The target was a glycosyltransferase 2-like domain-containing protein from Bacteroidota: MTYIFSEVTLLITHYNRSSSLERLLKSFQTLNCIFKDVVISDDCSSADHQKYLKKIQKELPFRLITTPMNKGLGNNLNKGQDAVLTPFTLYVQEDFVPTEIFPIHFKDALDIMKERSDFDIIRFYAYSPYPYLKDFGKGYSEMIIKPWYTNSNKIYYYSDHPHLRRSDFFKKVGRYTEGIKGDRTEYRMCISFIQNKGKGLFYNEFKTLFTQENSEAEPSSMSRKSWTTSKNPLIFAIRYAYRQVRYNFDLLFAKY

The starting design was a 63-residue minibinder: SNWVAKLGLTPEKREILRKFSQNMIKDLRRFLAEVPPSNKALRAFIRAGIRFYKEVLRQLAAL

Co-folded model of the target and the binder:
Amino acid sequence: MTYIFSEVTLLITHYNRSSSLERLLKSFQTLNCIFKDVVISDDCSSADHQKYLKKIQKELPFRLITTPMNKGLGNNLNKGQDAVLTPFTLYVQEDFVPTEIFPIHFKDALDIMKERSDFDIIRFYAYSPYPYLKDFGKGYSEMIIKPWYTNSNKIYYYSDHPHLRRSDFFKKVGRYTEGIKGDRTEYRMCISFIQNKGKGLFYNEFKTLFTQENSEAEPSSMSRKSWTTSKNPLIFAIRYAYRQVRYNFDLLFAKY
Amino acid sequence: SNWVAKLGLTPEKREILRKFSQNMIKDLRRFLAEVPPSNKALRAFIRAGIRFYKEVLRQLAAL
Repeated sequence: MTYIFSEVTLLITHYNRSSSLERLLKSFQTLNCIFKDVVISDDCSSADHQKYLKKIQKELPFRLITTPMNKGLGNNLNKGQDAVLTPFTLYVQEDFVPTEIFPIHFKDALDIMKERSDFDIIRFYAYSPYPYLKDFGKGYSEMIIKPWYTNSNKIYYYSDHPHLRRSDFFKKVGRYTEGIKGDRTEYRMCISFIQNKGKGLFYNEFKTLFTQENSEAEPSSMSRKSWTTSKNPLIFAIRYAYRQVRYNFDLLFAKY
Repeated sequence: SNWVAKLGLTPEKREILRKFSQNMIKDLRRFLAEVPPSNKALRAFIRAGIRFYKEVLRQLAAL
């Protein structure tokens, strides 16, 4: 079956992983997913990778946007998003691969976003579930947050993991912070998204729409572990207390 | 002195802080009940957290 997403741009950030990028693009081709546009935002990859990107561009249609020097993830995301001309953006990092069930569930996500103007994001992947979910339908749940919720993972409402968003995203939540490490860029967007009353859905079977190839170890132990499974429960508790103070202070007071 | 007052919180933010502090005390008491009596350092740390949020509530009530 062929899936035509005429209102969607596929946006992919890239740095020195042209074989992973090729695999991702070919996977969408194999799944018969056709987007209005495909934008590759490159962060000054090496000459060998640039040459390879030009080679595969002859077989796989995409626009390549790059920089004269490495500027980090925030800049890479910002310039990529600035090039999107469609109402919706599907953002995917280069080390992800869609599964055979992705297209039908993505079609459902797009239909929801067209019907409900109040949703800003729909997330397709995570390492662990968002802690506060309310059933929505079609395999999706609404992510719920109140300022008085005490699970510190409430902060990870936004994620750089594969997601659908409105292309005017920055108008509501601001741009990504540039000139800092990528995980700090993501963290600041998490704060900004919540502060600006961003609203979204989360796919319940969050490991089934994409796989991460060449995946890294899980994020910090505080995001995935409890004190009961930690080898040093006191250190875990101290770090948890620090994160509670930092995250809730930033939600109340931070301005980026 | 009332250091919570020095934060300059709106009434809405004061109510958020109050609810959050109450919920944190509840969670910390639940955690404390799970920690073996022999782990005195962890129990003391959790109890200090409970005392901190109780003080936040006292200071909010004084506003």

The site comprised a target loop, Pro147 to Thr150, and a largely helical, hydrophobic stretch from Trp227 to Phe253. Binder helix 2 spanned both, while helix 3 lay against the target around Leu234. Below, residues numbered up to 63 are the binder's, and higher ones the target's. Every structure and binding outcome was computed, and none was measured.

Each mutant was built on the best design so far, called the reference. The first was I16Y+F45M. Ile16 had rested on target Pro147, and Phe45 on Leu234, Ala237, Ile238 and Ala241. With these substitutions, predicted binding fell sharply. No reliable pose emerged to show which was responsible.

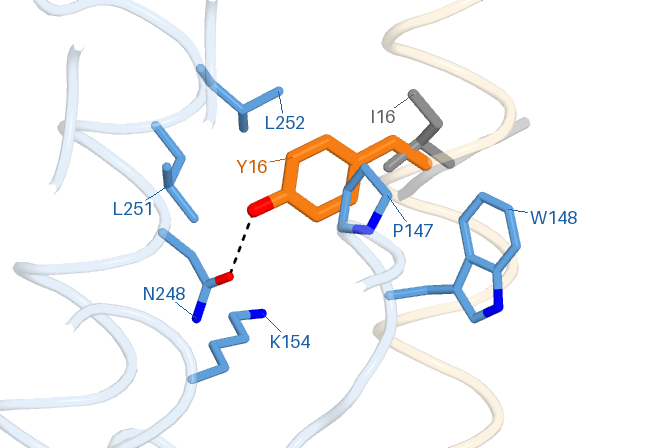
I16Y is shown near target Pro147 and Leu252, with the old side chain gray, the new one orange and target residues blue. Dashes in these pictures mark polar contacts in a single prediction; some don't hold up in repeat predictions, and the text doesn't count them.

In E34D+F45W, Glu34 had touched target Trp227, and Phe45 the patch from Leu234 to Ala241. Owing to this pair, the modelled complex weakened. Asp34 met Thr228, while Trp45 kept only the alanines. Despite gains elsewhere, the distant contacts with Leu252 and Phe253 vanished, suggesting that the binder had shifted.

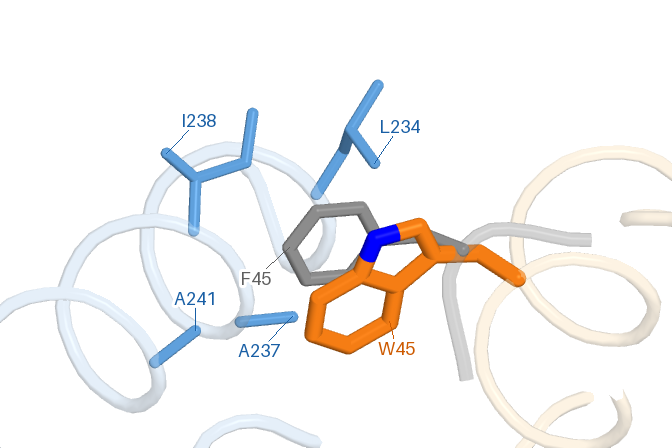
F45W is shown with target Leu234, Ala237, Ile238 and Ala241.

K13Y+K19V+N23L altered helix 2, where Lys13 and Asn23 had hydrogen-bonded to the backbones of target Leu252 and Trp148, respectively, and Lys19 had leaned on Trp148. Predicted binding deteriorated greatly. The binder could not be placed with confidence, perhaps because those hydrogen bonds had helped align it.

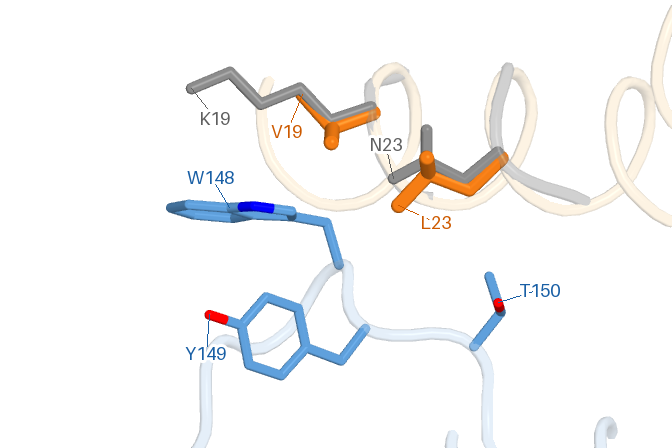
N23L+K19V is overlaid on the reference pose beside target Trp148, Tyr149 and Thr150.

R14Q+F20I replaced Arg14, which had no steady partner, and Phe20, which lay against target Trp148, Tyr149, Thr150 and Asn248. Against the reference, this mutant ranked far lower for predicted binding. Its pose was uncertain. Isoleucine branches next to the backbone and may have fitted this helical position poorly.

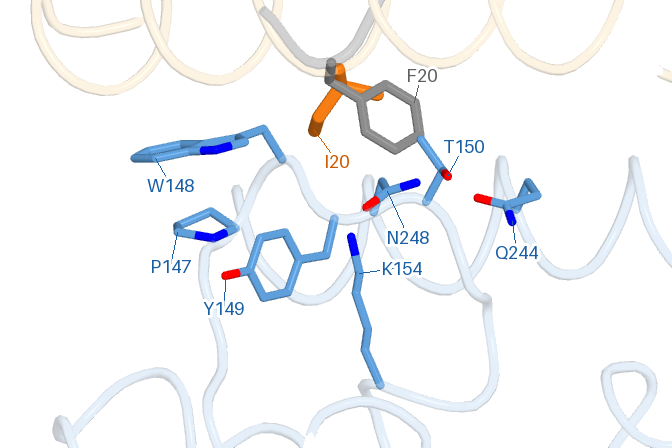
F20I is shown among target Trp148, Tyr149, Thr150 and Asn248.

In V35H+A41Y+L42W, loop residue Val35 had touched target Trp227, while in helix 3 Ala41 had grazed Leu234 and Leu42 had contacted both. The computed effect was strongly unfavorable. His35 and Tyr41 found no lasting partners, Trp42 moved to Pro233, Phe236 and Ala237, and Phe45 lost Leu234 and Ile238. The added bulk probably displaced helix 3.

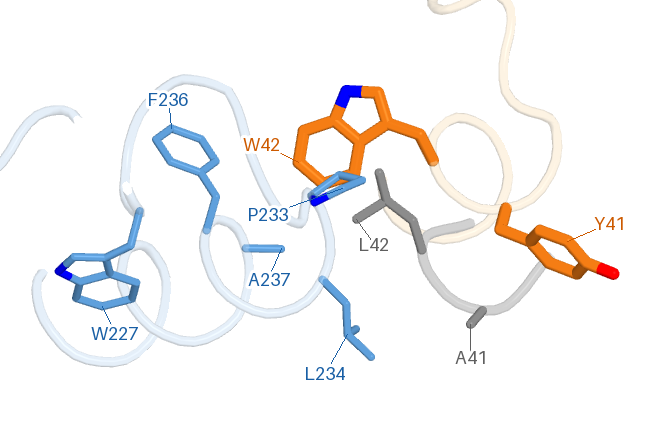
L42W+A41Y is shown near target Trp227, Pro233, Leu234 and Phe236.

L9F+I16L+E34V changed residues that had rested on target Phe253, Pro147 and Trp227, respectively. Predicted binding afterward was much weaker. Without a dependable pose, the loss could not be traced to any one substitution.

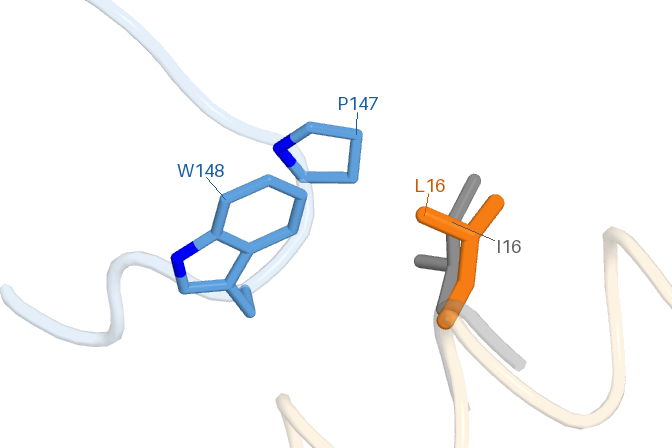
I16L is shown beside target Pro147 and Trp148.

In F31M+A41G+L42Y, Phe31 had brushed target Trp227 and Tyr240, Ala41 had grazed Leu234, and Leu42 had sat against Trp227 and Leu234. When these were substituted, predicted binding dropped steeply. No convincing pose was found. Glycine may have loosened helix 3, or tyrosine may have been too bulky at 42.

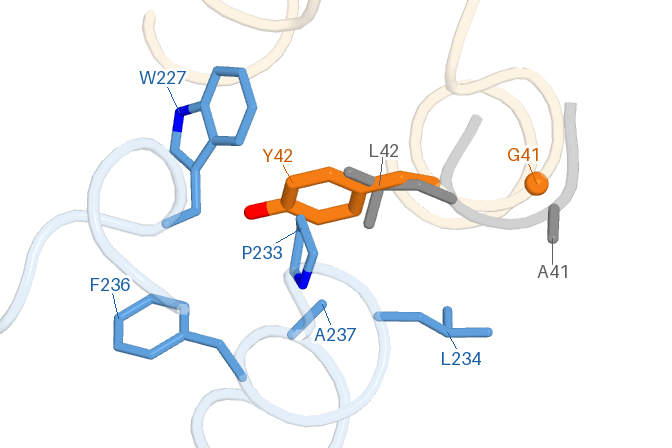
L42Y+A41G is shown with target Trp227, Pro233 and Leu234.

F20L+R51K replaced Phe20, which had touched the target loop and Asn248, and Arg51, which had no steady contact. With this pair the modelled complex strengthened, and the mutant became the reference. Leu20 kept Trp148 and Asn248 but gave up Tyr149 and Thr150, while Lys51 stayed unengaged. The contacts alone did not explain the gain, though leucine may have fitted more easily than phenylalanine or isoleucine.

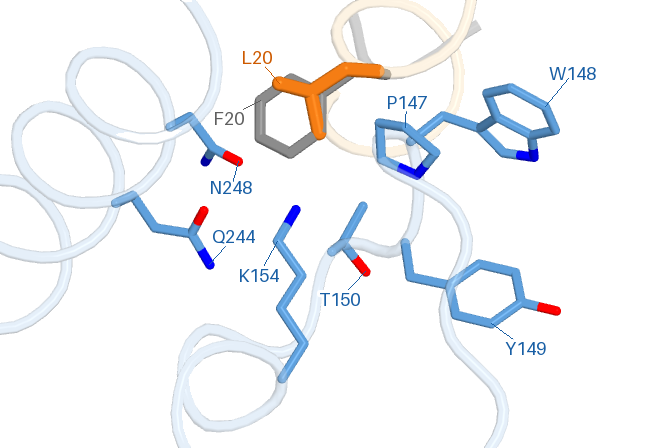
F20L is shown among target Trp148, Tyr149, Thr150 and Asn248.

M24S+D27G+F31M ran along helix 2. Met24 had touched target Thr150 and Gln244, Asp27 had hydrogen-bonded to Thr150, and Phe31 had rested on Trp227. Expected binding deteriorated severely. Ser24 only skimmed Thr150 and the other two made no steady contact, so the smaller side chains probably left the interface underfilled.

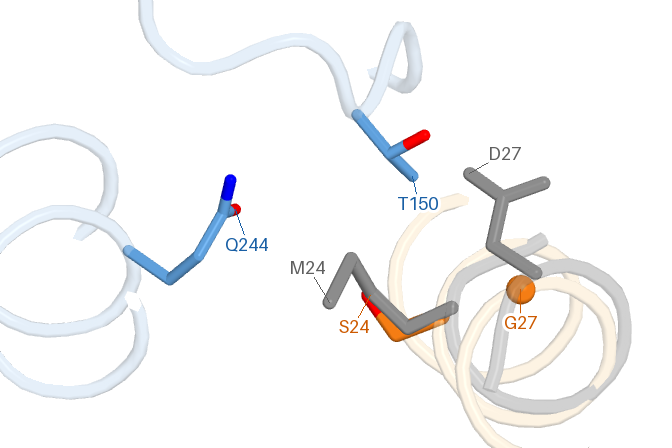
M24S+D27G is shown opposite target Thr150 and Gln244.

M24K+F31V+Y53A again replaced Met24, on target Thr150 and Gln244, and Phe31, on Trp227, along with Tyr53, which had just reached Gln244. The mutant ranked far below the reference in predicted binding. Lys24 kept both partners and even hydrogen-bonded to Gln244, but Val31 and Ala53 were disengaged. Lost packing or a partly buried charge may have outweighed the new bond.

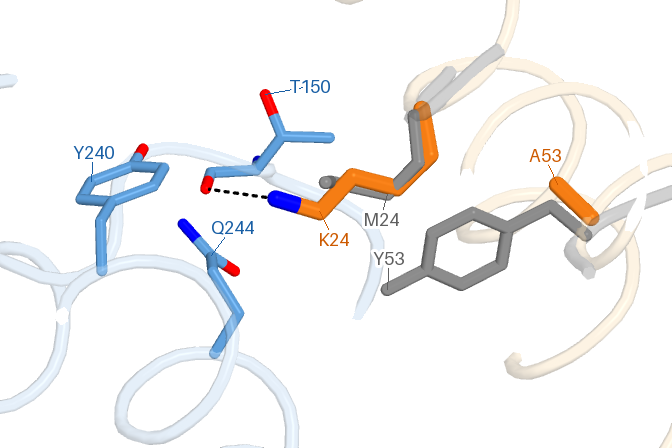
M24K+Y53A is shown with target Thr150, Tyr240 and Gln244.

In L7D+L20V+N23I, Leu7 of helix 1 had touched target Phe253, Leu20 had met Trp148 and Asn248, and Asn23 had hydrogen-bonded to the Trp148 backbone. The predicted effect was highly unfavorable, and the pose was unresolved. Each change was a plausible cause: aspartate brought charge toward an aromatic ring, valine was short and branched, and isoleucine's side chain could not hydrogen-bond.

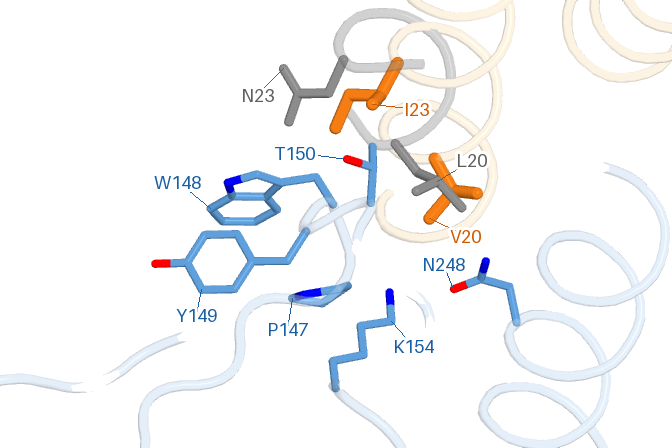
L20V+N23I is shown near target Trp148, Thr150 and Asn248.

M24L+L28Y changed Met24, on target Thr150 and Gln244, and Leu28, which had lacked a steady partner. Computed binding was stronger, making this the new reference. Leu24 preserved both contacts, while Tyr28 and the unchanged Phe31 settled on target Tyr240. Aromatic packing there offered a likely explanation, although neither substitution was tried alone.

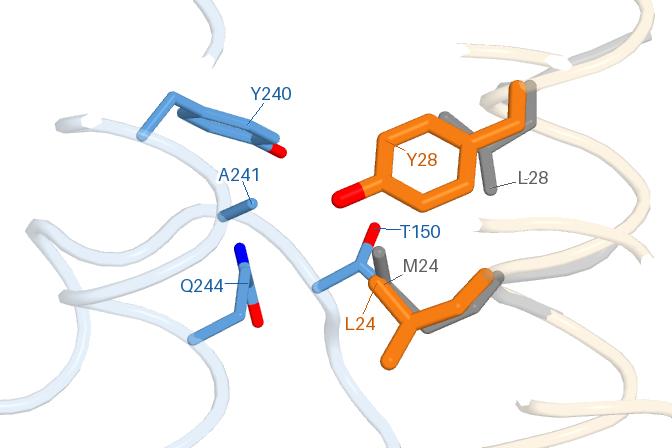
M24L+L28Y is shown facing target Thr150, Tyr240 and Gln244.

In L7W+F31V+L42F, Leu7 had contacted target Phe253, Phe31 had met Tyr240, and Leu42 had touched Trp227, Pro233 and Leu234. With these changes, predicted binding went down. Trp7 kept Phe253, Val31 switched to Trp227, and Phe42 exchanged Leu234 for Ala237. Reduced packing on Tyr240 and Leu234 may have been the cost.

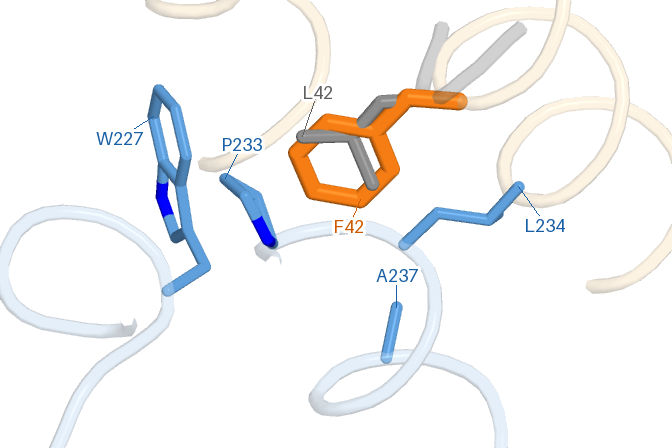
L42F is shown with target Trp227, Pro233, Leu234 and Ala237.

L24M+Y28L+F31M replaced Leu24, on target Thr150 and Gln244, and both rings that had met Tyr240. As a result, the modelled complex weakened. Met24 added a Tyr240 contact, but Leu28 had no stable partner and Met31 turned to Trp227. Methionine at 24 apparently could not make up for the missing rings.

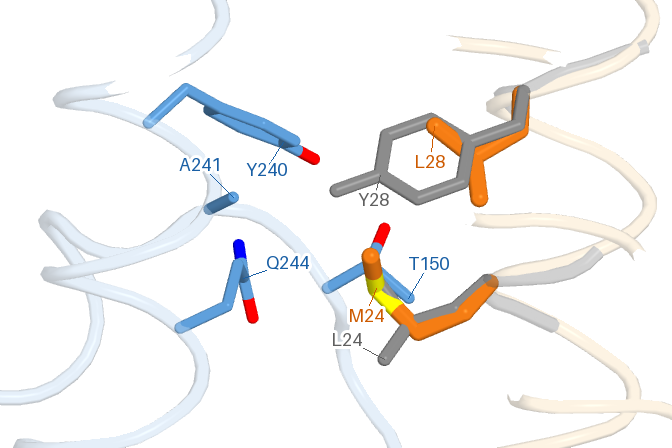
L24M+Y28L is shown facing target Thr150, Tyr240 and Gln244.

In R14K+D27N+F31M, Arg14 had been unengaged, Asp27 had hydrogen-bonded to target Thr150, and Phe31 had touched Tyr240. Predicted binding improved, and this mutant became the reference. Lys14 remained free, Asn27 hydrogen-bonded to Tyr240, Met31 lay on Trp227, and Leu24 also reached Tyr240. Since F31M had appeared in losing mutants, any benefit from it probably depended on neighbors such as Asn27 and Tyr28.

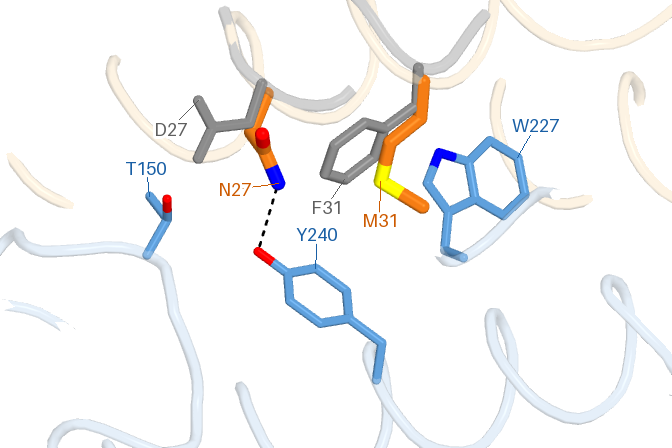
F31M+D27N is shown with target Thr150, Trp227 and Tyr240.

Y28L+M31F replaced Tyr28, on target Tyr240, and Met31, on Trp227. Computed binding afterward was far weaker. Phe31 touched both target rings, but Leu28 held neither, Leu24 lost Tyr240, and the Asn27 hydrogen bond moved to Thr150. This suggested that Tyr28 had helped organize the contacts around Tyr240.

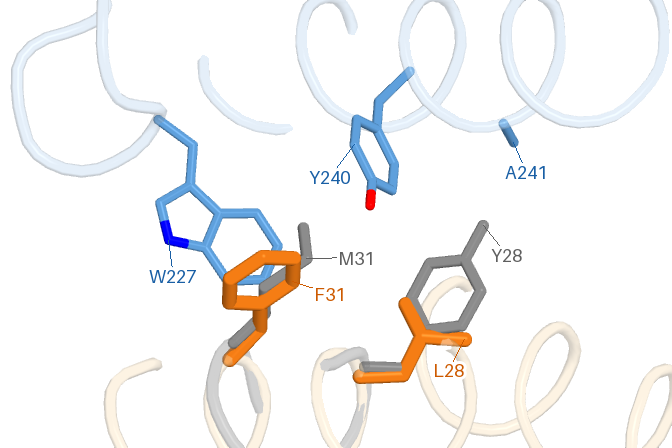
M31F+Y28L is shown near target Trp227, Tyr240 and Ala241.

The best design overall carried R14K+F20L+M24L+D27N+L28Y+F31M+R51K, had a confidently modelled interface, and ranked far above the start in predicted binding: SNWVAKLGLTPEKKEILRKLSQNLIKNYRRMLAEVPPSNKALRAFIRAGIKFYKEVLRQLAAL

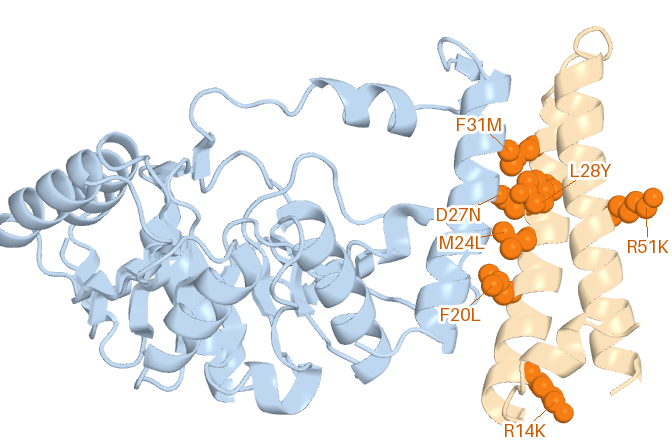
The final complex is shown with the target pale blue, the binder pale orange and the side chains that differ from the start as orange spheres.

Taken together, the predictions favored surrounding target Tyr240 with an aliphatic Leu24, a hydrogen-bonding Asn27 and an aromatic Tyr28, while a flexible Met31 lay on Trp227. At the target loop they favored Ile16, Lys19 and Leu20 for packing, with Asn23 bonding to the Trp148 backbone. One end of the interface kept Leu7 and Leu9 on Phe253 and Lys13 bonded to the Leu252 backbone. The other kept Glu34 bonded to Trp227, with hydrophobic Val35, Leu42, Phe45 and Ile46 covering the surface from Trp227 to Ala241.

The predictions disfavored mutants with isoleucine or valine at 20, serine or lysine at 24, or aromatic rings at 42, as well as those that gave up Asn23, Tyr28 or Phe45. Because substitutions always came in groups, these preferences were better supported as combinations than as rules for single positions.